The target was RNA polymerase sigma-E factor from Bacillota, a protein that directs RNA polymerase to particular promoters, and the chain shown may be one domain of it: MTYIGESEPLPPPLNQEEEEYLLSRLHTGDQEIRSMLIERNLRLVVYIARKFENVGVNIEDLVSIGTIGLIKAVNTFDLEKKIKLVTYASRCIENEILMFLRRNSKVRAEVSFDEPLNID
The binder was a 69-residue minibinder, two helices joined by a loop, and the starting sequence was: QELTIEELTIRIAQLAIDIAFLERFLRDIDDDDGDGEFDDLRAQIRENIRADRRATRRAIRARRRRERQ

The two are predicted to dock like this:
């Protein structure tokens, strides 16, 4: 898989016990908890970003954009909704990439729709 | 504290939707990743599905108990 940097592999995903612990403490605003949730989900970002690599944006930029989506997912995750972080984050990552691509197409756009992204 | 029968029914439906999403996600990874590049992600998804299935069984048992009350 693509690494962040040539010699440094991505951190492994969280197991269920680790994830439950970190998510239960997310409300405290602890920056270390947020950083771990983000860093331990970077494989998810890379996987989703690769689905867009044929659109003329290099993979490193797509991963950076997708990471913004993951950060937003961690910042807005609602433990009470009984949905897995992977599920919620997947939608946020994909949405962030799609919004970026939509903005890039705006210059040459045939903008004929009044269909803004209204999911948040 | 203790969920009502209606709340438990909604919870079971939510879990079913989440499981369906995760199962499709897992199938997509299996189709895309013949080289094993995403084995860790695949394992994570499987673990999340198992957790959701356990939560579903617990919710079904809890609903049965409330129906007897």
């Amino acid at each position: 898989m693509t690494y962040i940097g040539e010699s440094e592999p991505l951190p492994p995903p969280l197991n269920q016990e680790e994830e439950e612990y970190l998510l239960s403490r997310l409300h405290t605003g602890d920056q270390e908890i947020r950083s771990m949730l983000i860093e331990r989900n970077l494989r998810l970002v890379v996987y989703i970003a690769r689905k867009f690599e044929n659109v003329g944006v290099n993979i490193e930029d797509l991963v950076s954009i997708g990471t913004i989506g993951l950060i937003k997912a961690v910042n807005t995750f609602d433990l009470e909704k009984k949905i897995k972080l992977v599920t919620y984050a997947s939608r946020c990552i994909e949405n962030e990439i799609l919004m970026f691509l939509r903005r890039n197409s705006k210059v040459r756009a045939e903008v004929s729709f009044d269909e803004p992204l209204n999911i948040d | 504290q203790e969920l009502t029968i209606e709340e438990l029914t909604i919870r079971i439906a939510q879990l079913a939707i989440d499981i369906a999403f995760l199962e499709r996600f897992l199938r997509d990874i299996d189709d895309d990743d013949g080289d094993g590049e995403f084995d860790d992600l695949r394992a994570q998804i499987r673990e999340n599905i198992r957790a959701d299935r356990r939560a579903t069984r617990r919710a079904i048992r809890a609903r049965r108990r409330r129906e007897r009350q």

Every contact and every outcome in this talk came from a structure prediction model's view of the interface, and none was measured in a laboratory.

The site was a mixed surface. Tyr47 and Leu44 of the target offered a greasy, aromatic patch, with Arg43, Arg50 and Lys51 close by. Further along lay the loop residues Lys82, Ile83 and Lys84, then a helix carrying Val86, Thr87 and Ser90. The target's Pro13 and Gln16 formed another edge. In the starting design, helix 1 of the binder placed Phe21, Phe25 and Ile29 along this surface, the loop added Glu37 and Phe38, and helix 2 brought Asp40, Leu41, Gln44, Glu47 and Asn48. This was the first baseline.

### L22N

The first substitution was on helix 1, where the binder's Leu22 made only faint contact with the target's Lys84, Val86 and Thr87. Asparagine replaced a nonpolar side chain with a polar one of similar size.

The result was a far poorer predicted binder, and the baseline stayed as it was. The model could not place Asn22 against the target with confidence. Lost nonpolar character at the edge of the contact surface is a likely reason, although Leu22 touched so little that the size of the drop remains partly unexplained.

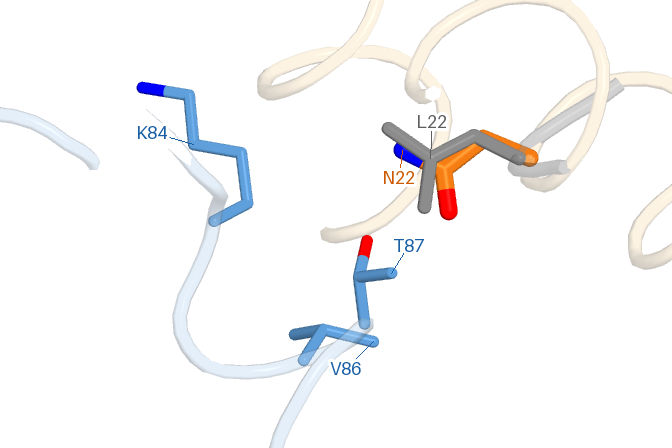
L22N laid onto the earlier design's pose, with the old side chain in gray, the new one in orange and the target's Lys84, Val86 and Thr87 in blue. Dashes in these pictures mark polar contacts in a single prediction; only those that persist from model to model count as bonds in the text.

### E47T

Next came helix 2. The binder's Glu47 packed against the target's Gln16, and its side chain hydrogen-bonded to the backbone of that residue. Threonine is shorter and carries no charge.

This design was a poorer predicted binder, so the baseline was kept. No reliable placement emerged for Thr47. The shorter side chain was probably less able to reach Gln16 as glutamate had.

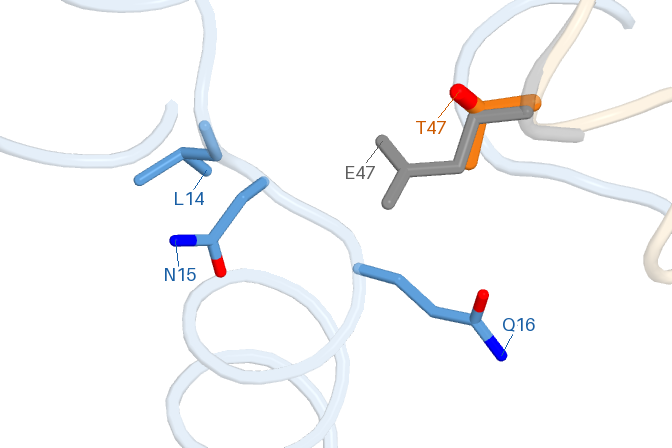
E47T, drawn with the target's Leu14, Asn15 and Gln16.

### D52E

Further along helix 2, the binder's Asp52 packed against the target's Lys84. Glutamate kept the negative charge and made the side chain slightly longer.

Even this conservative substitution gave a poorer predicted binder, and the baseline did not change. Glu52 still packed against Lys84, so the listed contacts do not explain the loss.

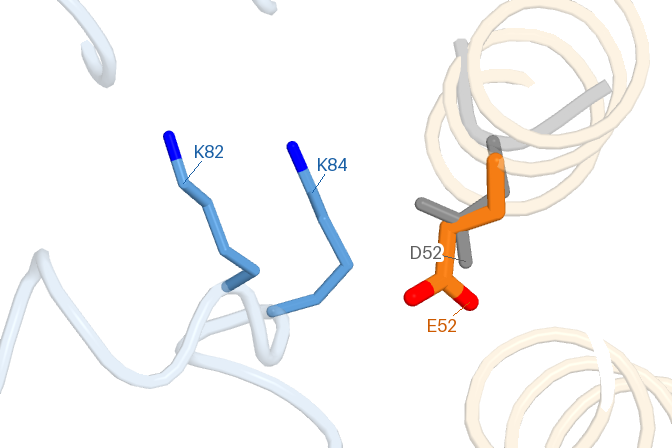
D52E, drawn with the target's Lys82 and Lys84.

### Q44D

The binder's Gln44, in the middle of helix 2, packed against the target's Pro13 and Val86 and hydrogen-bonded to Asn41. Aspartate was shorter and brought a negative charge.

As a predicted binder, the new design was far poorer. The baseline held, and Asp44 had no dependable position at the interface. A short, charged side chain was probably a weak substitute for a longer, neutral one beside Pro13 and Val86.

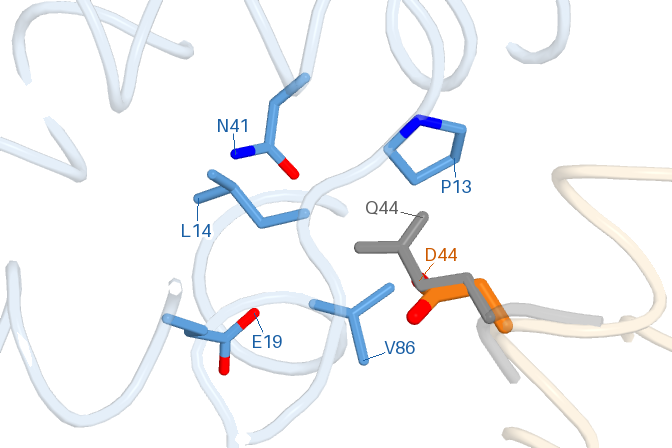
Q44D, drawn with the target's Pro13, Leu14, Glu19, Asn41 and Val86.

### N48H

One helical turn further on, the binder's Asn48 hydrogen-bonded to the target's Gln16 and packed against Lys84. Histidine put a ring there while keeping the ability to hydrogen-bond.

Here too the outcome was a far poorer predicted binder, and the baseline remained in place. The model gave no trustworthy arrangement for His48. With no contacts to compare, the cause stayed open.

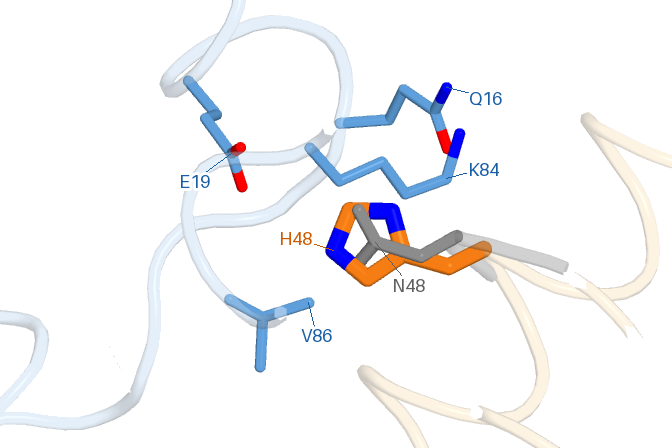
N48H, drawn with the target's Gln16, Glu19, Lys84 and Val86.

### I29L

Back on helix 1, the binder's Ile29 packed against the target's Tyr47. Leucine has the same number of atoms, arranged with a different branching.

This design was a better predicted binder than the baseline and took its place. Leu29 still packed against Tyr47, and the binder's own backbone at position 29 now hydrogen-bonded to that tyrosine. That added bond may account for the gain, with the nonpolar packing retained.

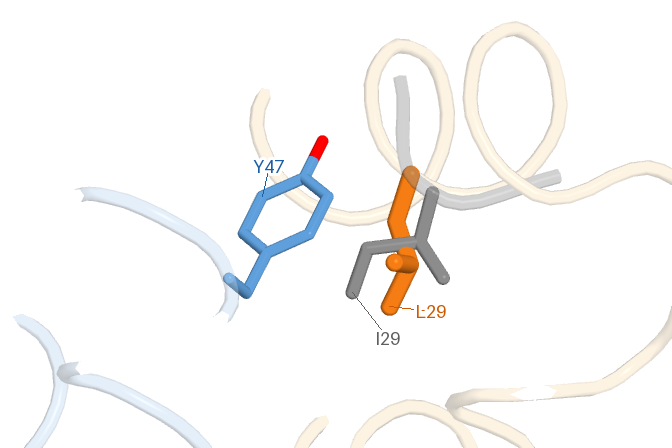
I29L, drawn with the target's Tyr47.

### G34P

Gly34 sat in the binder's loop between the helices and had no steady contact with the target. Proline replaced the most flexible residue with the most restricted one.

With proline in the loop, the design became a better predicted binder and the new baseline. Pro34 made no steady contact either, so any benefit was probably indirect, perhaps through a stiffer loop.

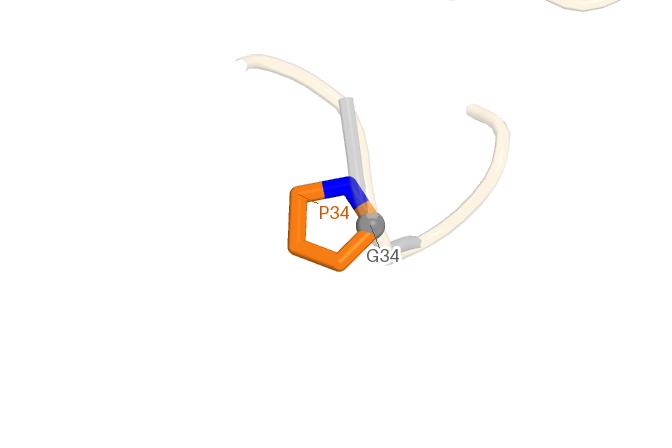
G34P in the binder's loop, with no target residue close enough to be drawn.

### D18L

In the current baseline, the binder's Asp18 on helix 1 packed against the target's Ile83 and Lys84. Its side chain also hydrogen-bonded to the backbone of Lys84 and to Thr87. Leucine was similar in size but nonpolar.

The substitution made a far poorer predicted binder, and the baseline was retained. Leu18 could not be positioned with confidence. Leucine's side chain cannot form hydrogen bonds, which likely left the polar partners unsatisfied.

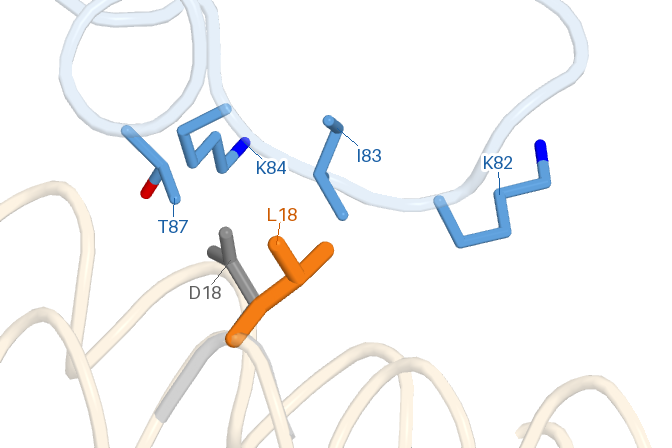
D18L laid onto the earlier design's pose, with the target's Lys82, Ile83, Lys84 and Thr87.

### F21Y

The binder's Phe21, one turn along helix 1 from Asp18, packed against the target's Thr87 and Ser90. Tyrosine kept the aromatic ring and added a hydroxyl group.

Compared with the baseline, this was a better predicted binder, and it was carried forward. Tyr21 kept both earlier contacts and also packed against Arg91. The slightly larger, more polar ring may have suited this mixed surface.

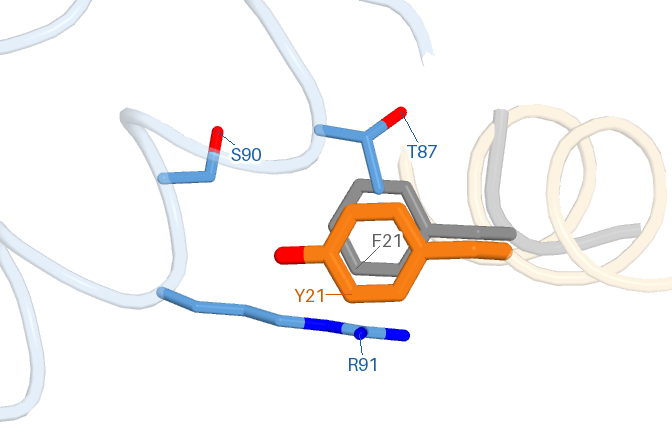
F21Y, drawn with the target's Thr87, Ser90 and Arg91.

### Q14A

Near the start of helix 1, the binder's Gln14 brushed lightly against the target's Lys82. Alanine removed most of the side chain.

The two designs were about equal as predicted binders, so the baseline was left alone. Ala14 made only light contact with Lys81 and Lys82. Elsewhere, Leu22 gained packing on Lys84 while Tyr21 lost its packing on Arg91. Gln14 had contributed little to begin with, which fits the small effect.

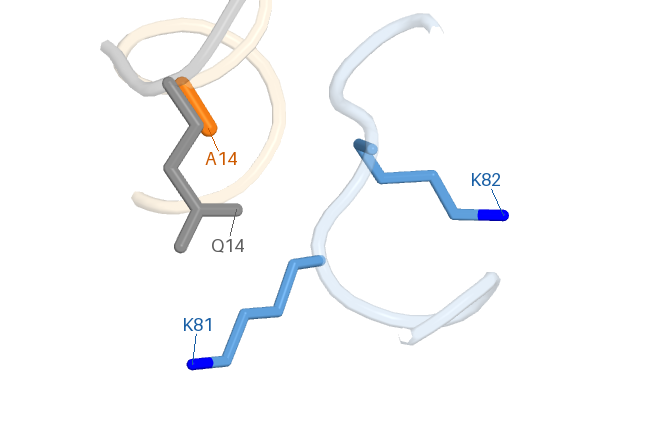
Q14A, drawn with the target's Lys81 and Lys82.

### I17E

The binder's Ile17 was on helix 1 but had no steady contact with the target. Glutamate exchanged a nonpolar side chain for a negatively charged one.

This substitution yielded a better predicted binder, which became the baseline. Glu17 had no steady contact of its own. On helix 2, Asn48 gained packing on the target's Val86, while Gln44 lost its packing there. A negative charge may simply have suited a target surface rich in lysine and arginine, but the contacts do not settle the matter.

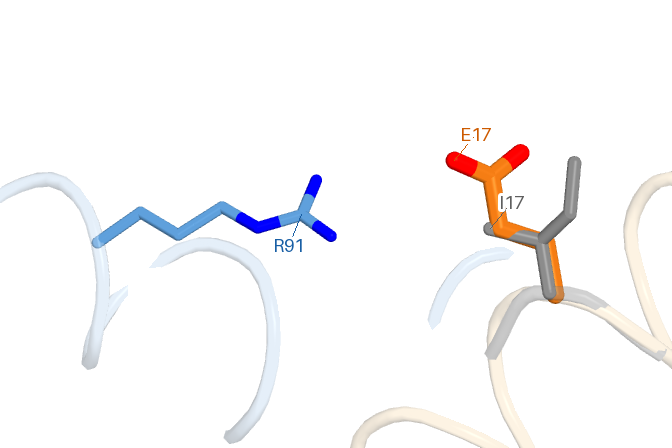
I17E, drawn with the target's Arg91.

### L29D

Position 29 came up again. The binder's Leu29 packed against the target's Tyr47, and its backbone hydrogen-bonded to the same residue. Aspartate put a negative charge there.

The outcome was a far poorer predicted binder, and the baseline stood. Asp29 formed a salt bridge with Lys51, and Asp18 formed one with Arg91. Tyr21 gained hydrogen bonds to the backbones of Ser90 and Arg91. Against that, both contacts with Tyr47 disappeared, and Asp18 lost its packing on Ile83 and its hydrogen bond to the backbone of Lys84. The new charged and polar contacts apparently did not make up for the lost nonpolar packing.

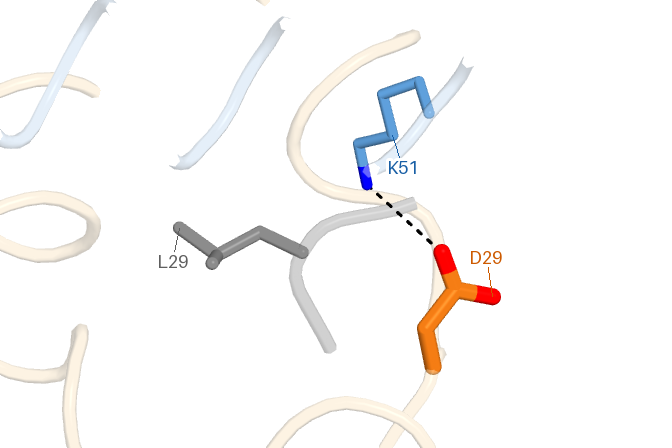
L29D, with the old binder laid onto the new pose and the target's Lys51 drawn.

### N48S

In this baseline, the binder's Asn48 hydrogen-bonded to the target's Gln16 and packed against Lys84 and Val86. Serine was smaller but still polar.

There was little to separate this design from the baseline as a predicted binder, and the baseline was kept. Ser48 preserved the hydrogen bond to Gln16 and the packing on Lys84, but not the contact with Val86. Keeping a polar group near Gln16 may have been enough to hold the prediction level.

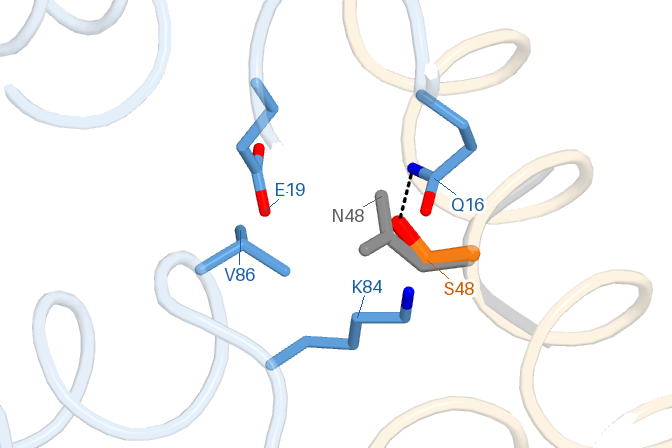
N48S, drawn with the target's Gln16, Glu19, Lys84 and Val86.

### N48P

The same asparagine, with the same contacts, was next replaced by proline, whose side chain cannot hydrogen-bond and which fits poorly within a helix.

That made a poorer predicted binder, and the baseline was unchanged. Pro48 still packed against Lys84 and Val86, but the hydrogen bond to Gln16 was gone. Asp18 also lost its contacts with Ile83 and Lys84, while Leu22 gained packing on Thr87. The missing polar contact is one plausible reason, and strain in the helix is another.

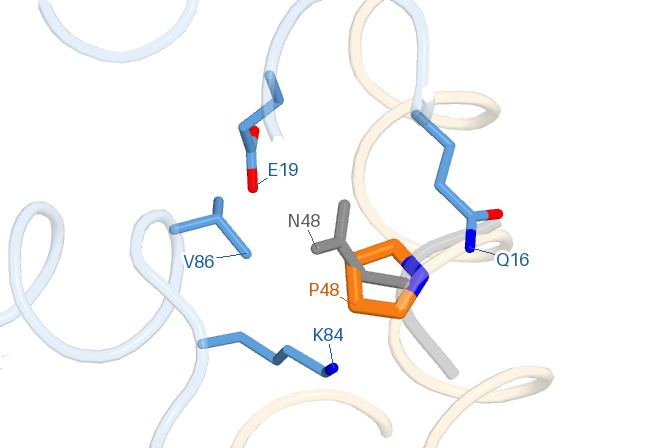
N48P, drawn with the target's Gln16, Glu19, Lys84 and Val86.

### F25W

The binder's Phe25, near the middle of helix 1, packed against the target's Leu44 and Tyr47. Tryptophan was also aromatic, but larger.

The larger ring system came with a far poorer predicted binder, and the baseline was not replaced. Trp25 had no confident placement. There may have been too little room for the extra bulk.

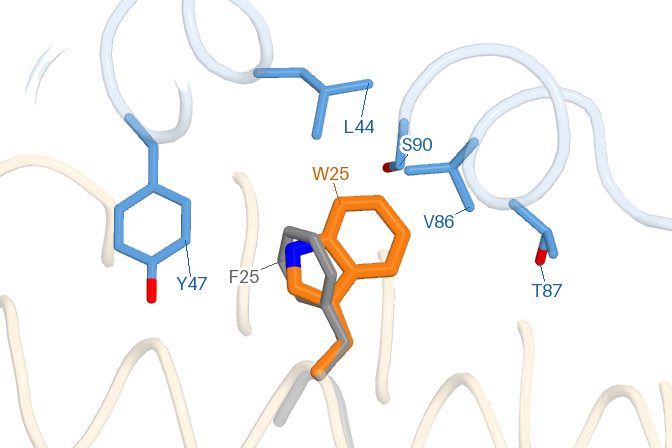
F25W laid onto the earlier design's pose, with the target's Leu44, Tyr47, Val86, Thr87 and Ser90.

### N48R

Asn48 was then replaced by arginine, which is long and positively charged. The asparagine's contacts were still those with the target's Gln16, Lys84 and Val86.

As a predicted binder, this design was on a par with the baseline, which therefore remained. Arg48 formed a salt bridge with Glu19, hydrogen-bonded to the backbone of Leu14, and packed on Gln16 and Lys84. Gln44 and Asp52 also gained polar contacts, while Ala51 lost its packing on Gln16. The new polar contacts may have offset those that were lost.

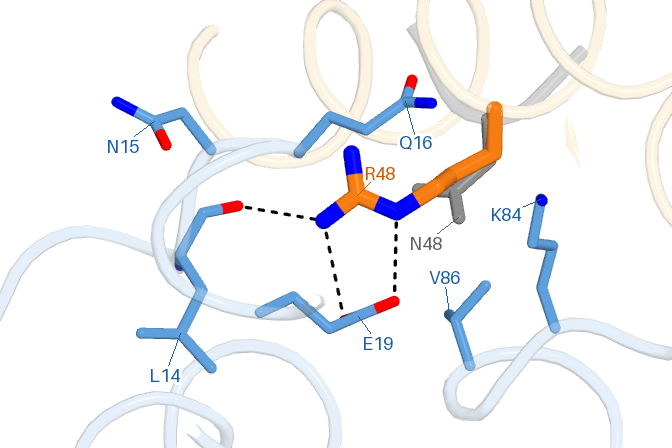
N48R, drawn with the target's Leu14, Asn15, Gln16, Glu19, Lys84 and Val86.

### The overall best

The best design overall was the baseline set by I17E, which also carried I29L, G34P and F21Y. It was a far better predicted binder than the starting design, and its predicted interface was confident. Its sequence was: QELTIEELTIRIAQLAEDIAYLERFLRDLDDDDPDGEFDDLRAQIRENIRADRRATRRAIRARRRRERQ

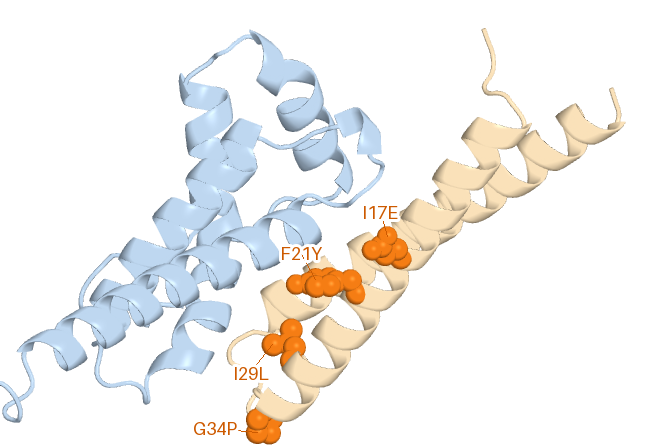
The whole final complex, with the target in pale blue, the binder in pale orange and the side chains that differ from the start as orange spheres.

### What this target wants from a binder

The predictions favored a nonpolar center facing the target's Leu44 and Tyr47. Position 25 favored phenylalanine over the bulkier tryptophan. Position 29 favored leucine over isoleucine, and aspartate did badly there even with a salt bridge to Lys51. Phe38 and Leu41 also packed on this patch but were never varied.

Around that center, the predictions favored well-matched polar groups. Asp18 served Lys84 and Thr87, and leucine was a poor replacement. Tyrosine at position 21 suited Thr87, Ser90 and Arg91. On helix 2, Gln44 and Glu47 were favored over the shorter substitutes tried, and Asp52 over glutamate, for reasons the contacts did not show.

Position 48 was more tolerant. Asparagine, serine and arginine came out about level, each with a hydrogen bond to the target, while proline and histidine fared worse. Since histidine can also hydrogen-bond, that ability alone was no guarantee.

Residues without steady contacts still mattered: proline at 34 and glutamate at 17 were both favored, for reasons that remain inferences. Asp40 and Glu37 paired with the target's Arg43 and Arg50, which makes them sensible to keep, though neither was tested. The main things to avoid were charge against Tyr47, extra bulk at position 25, and loss of the polar contacts at position 18.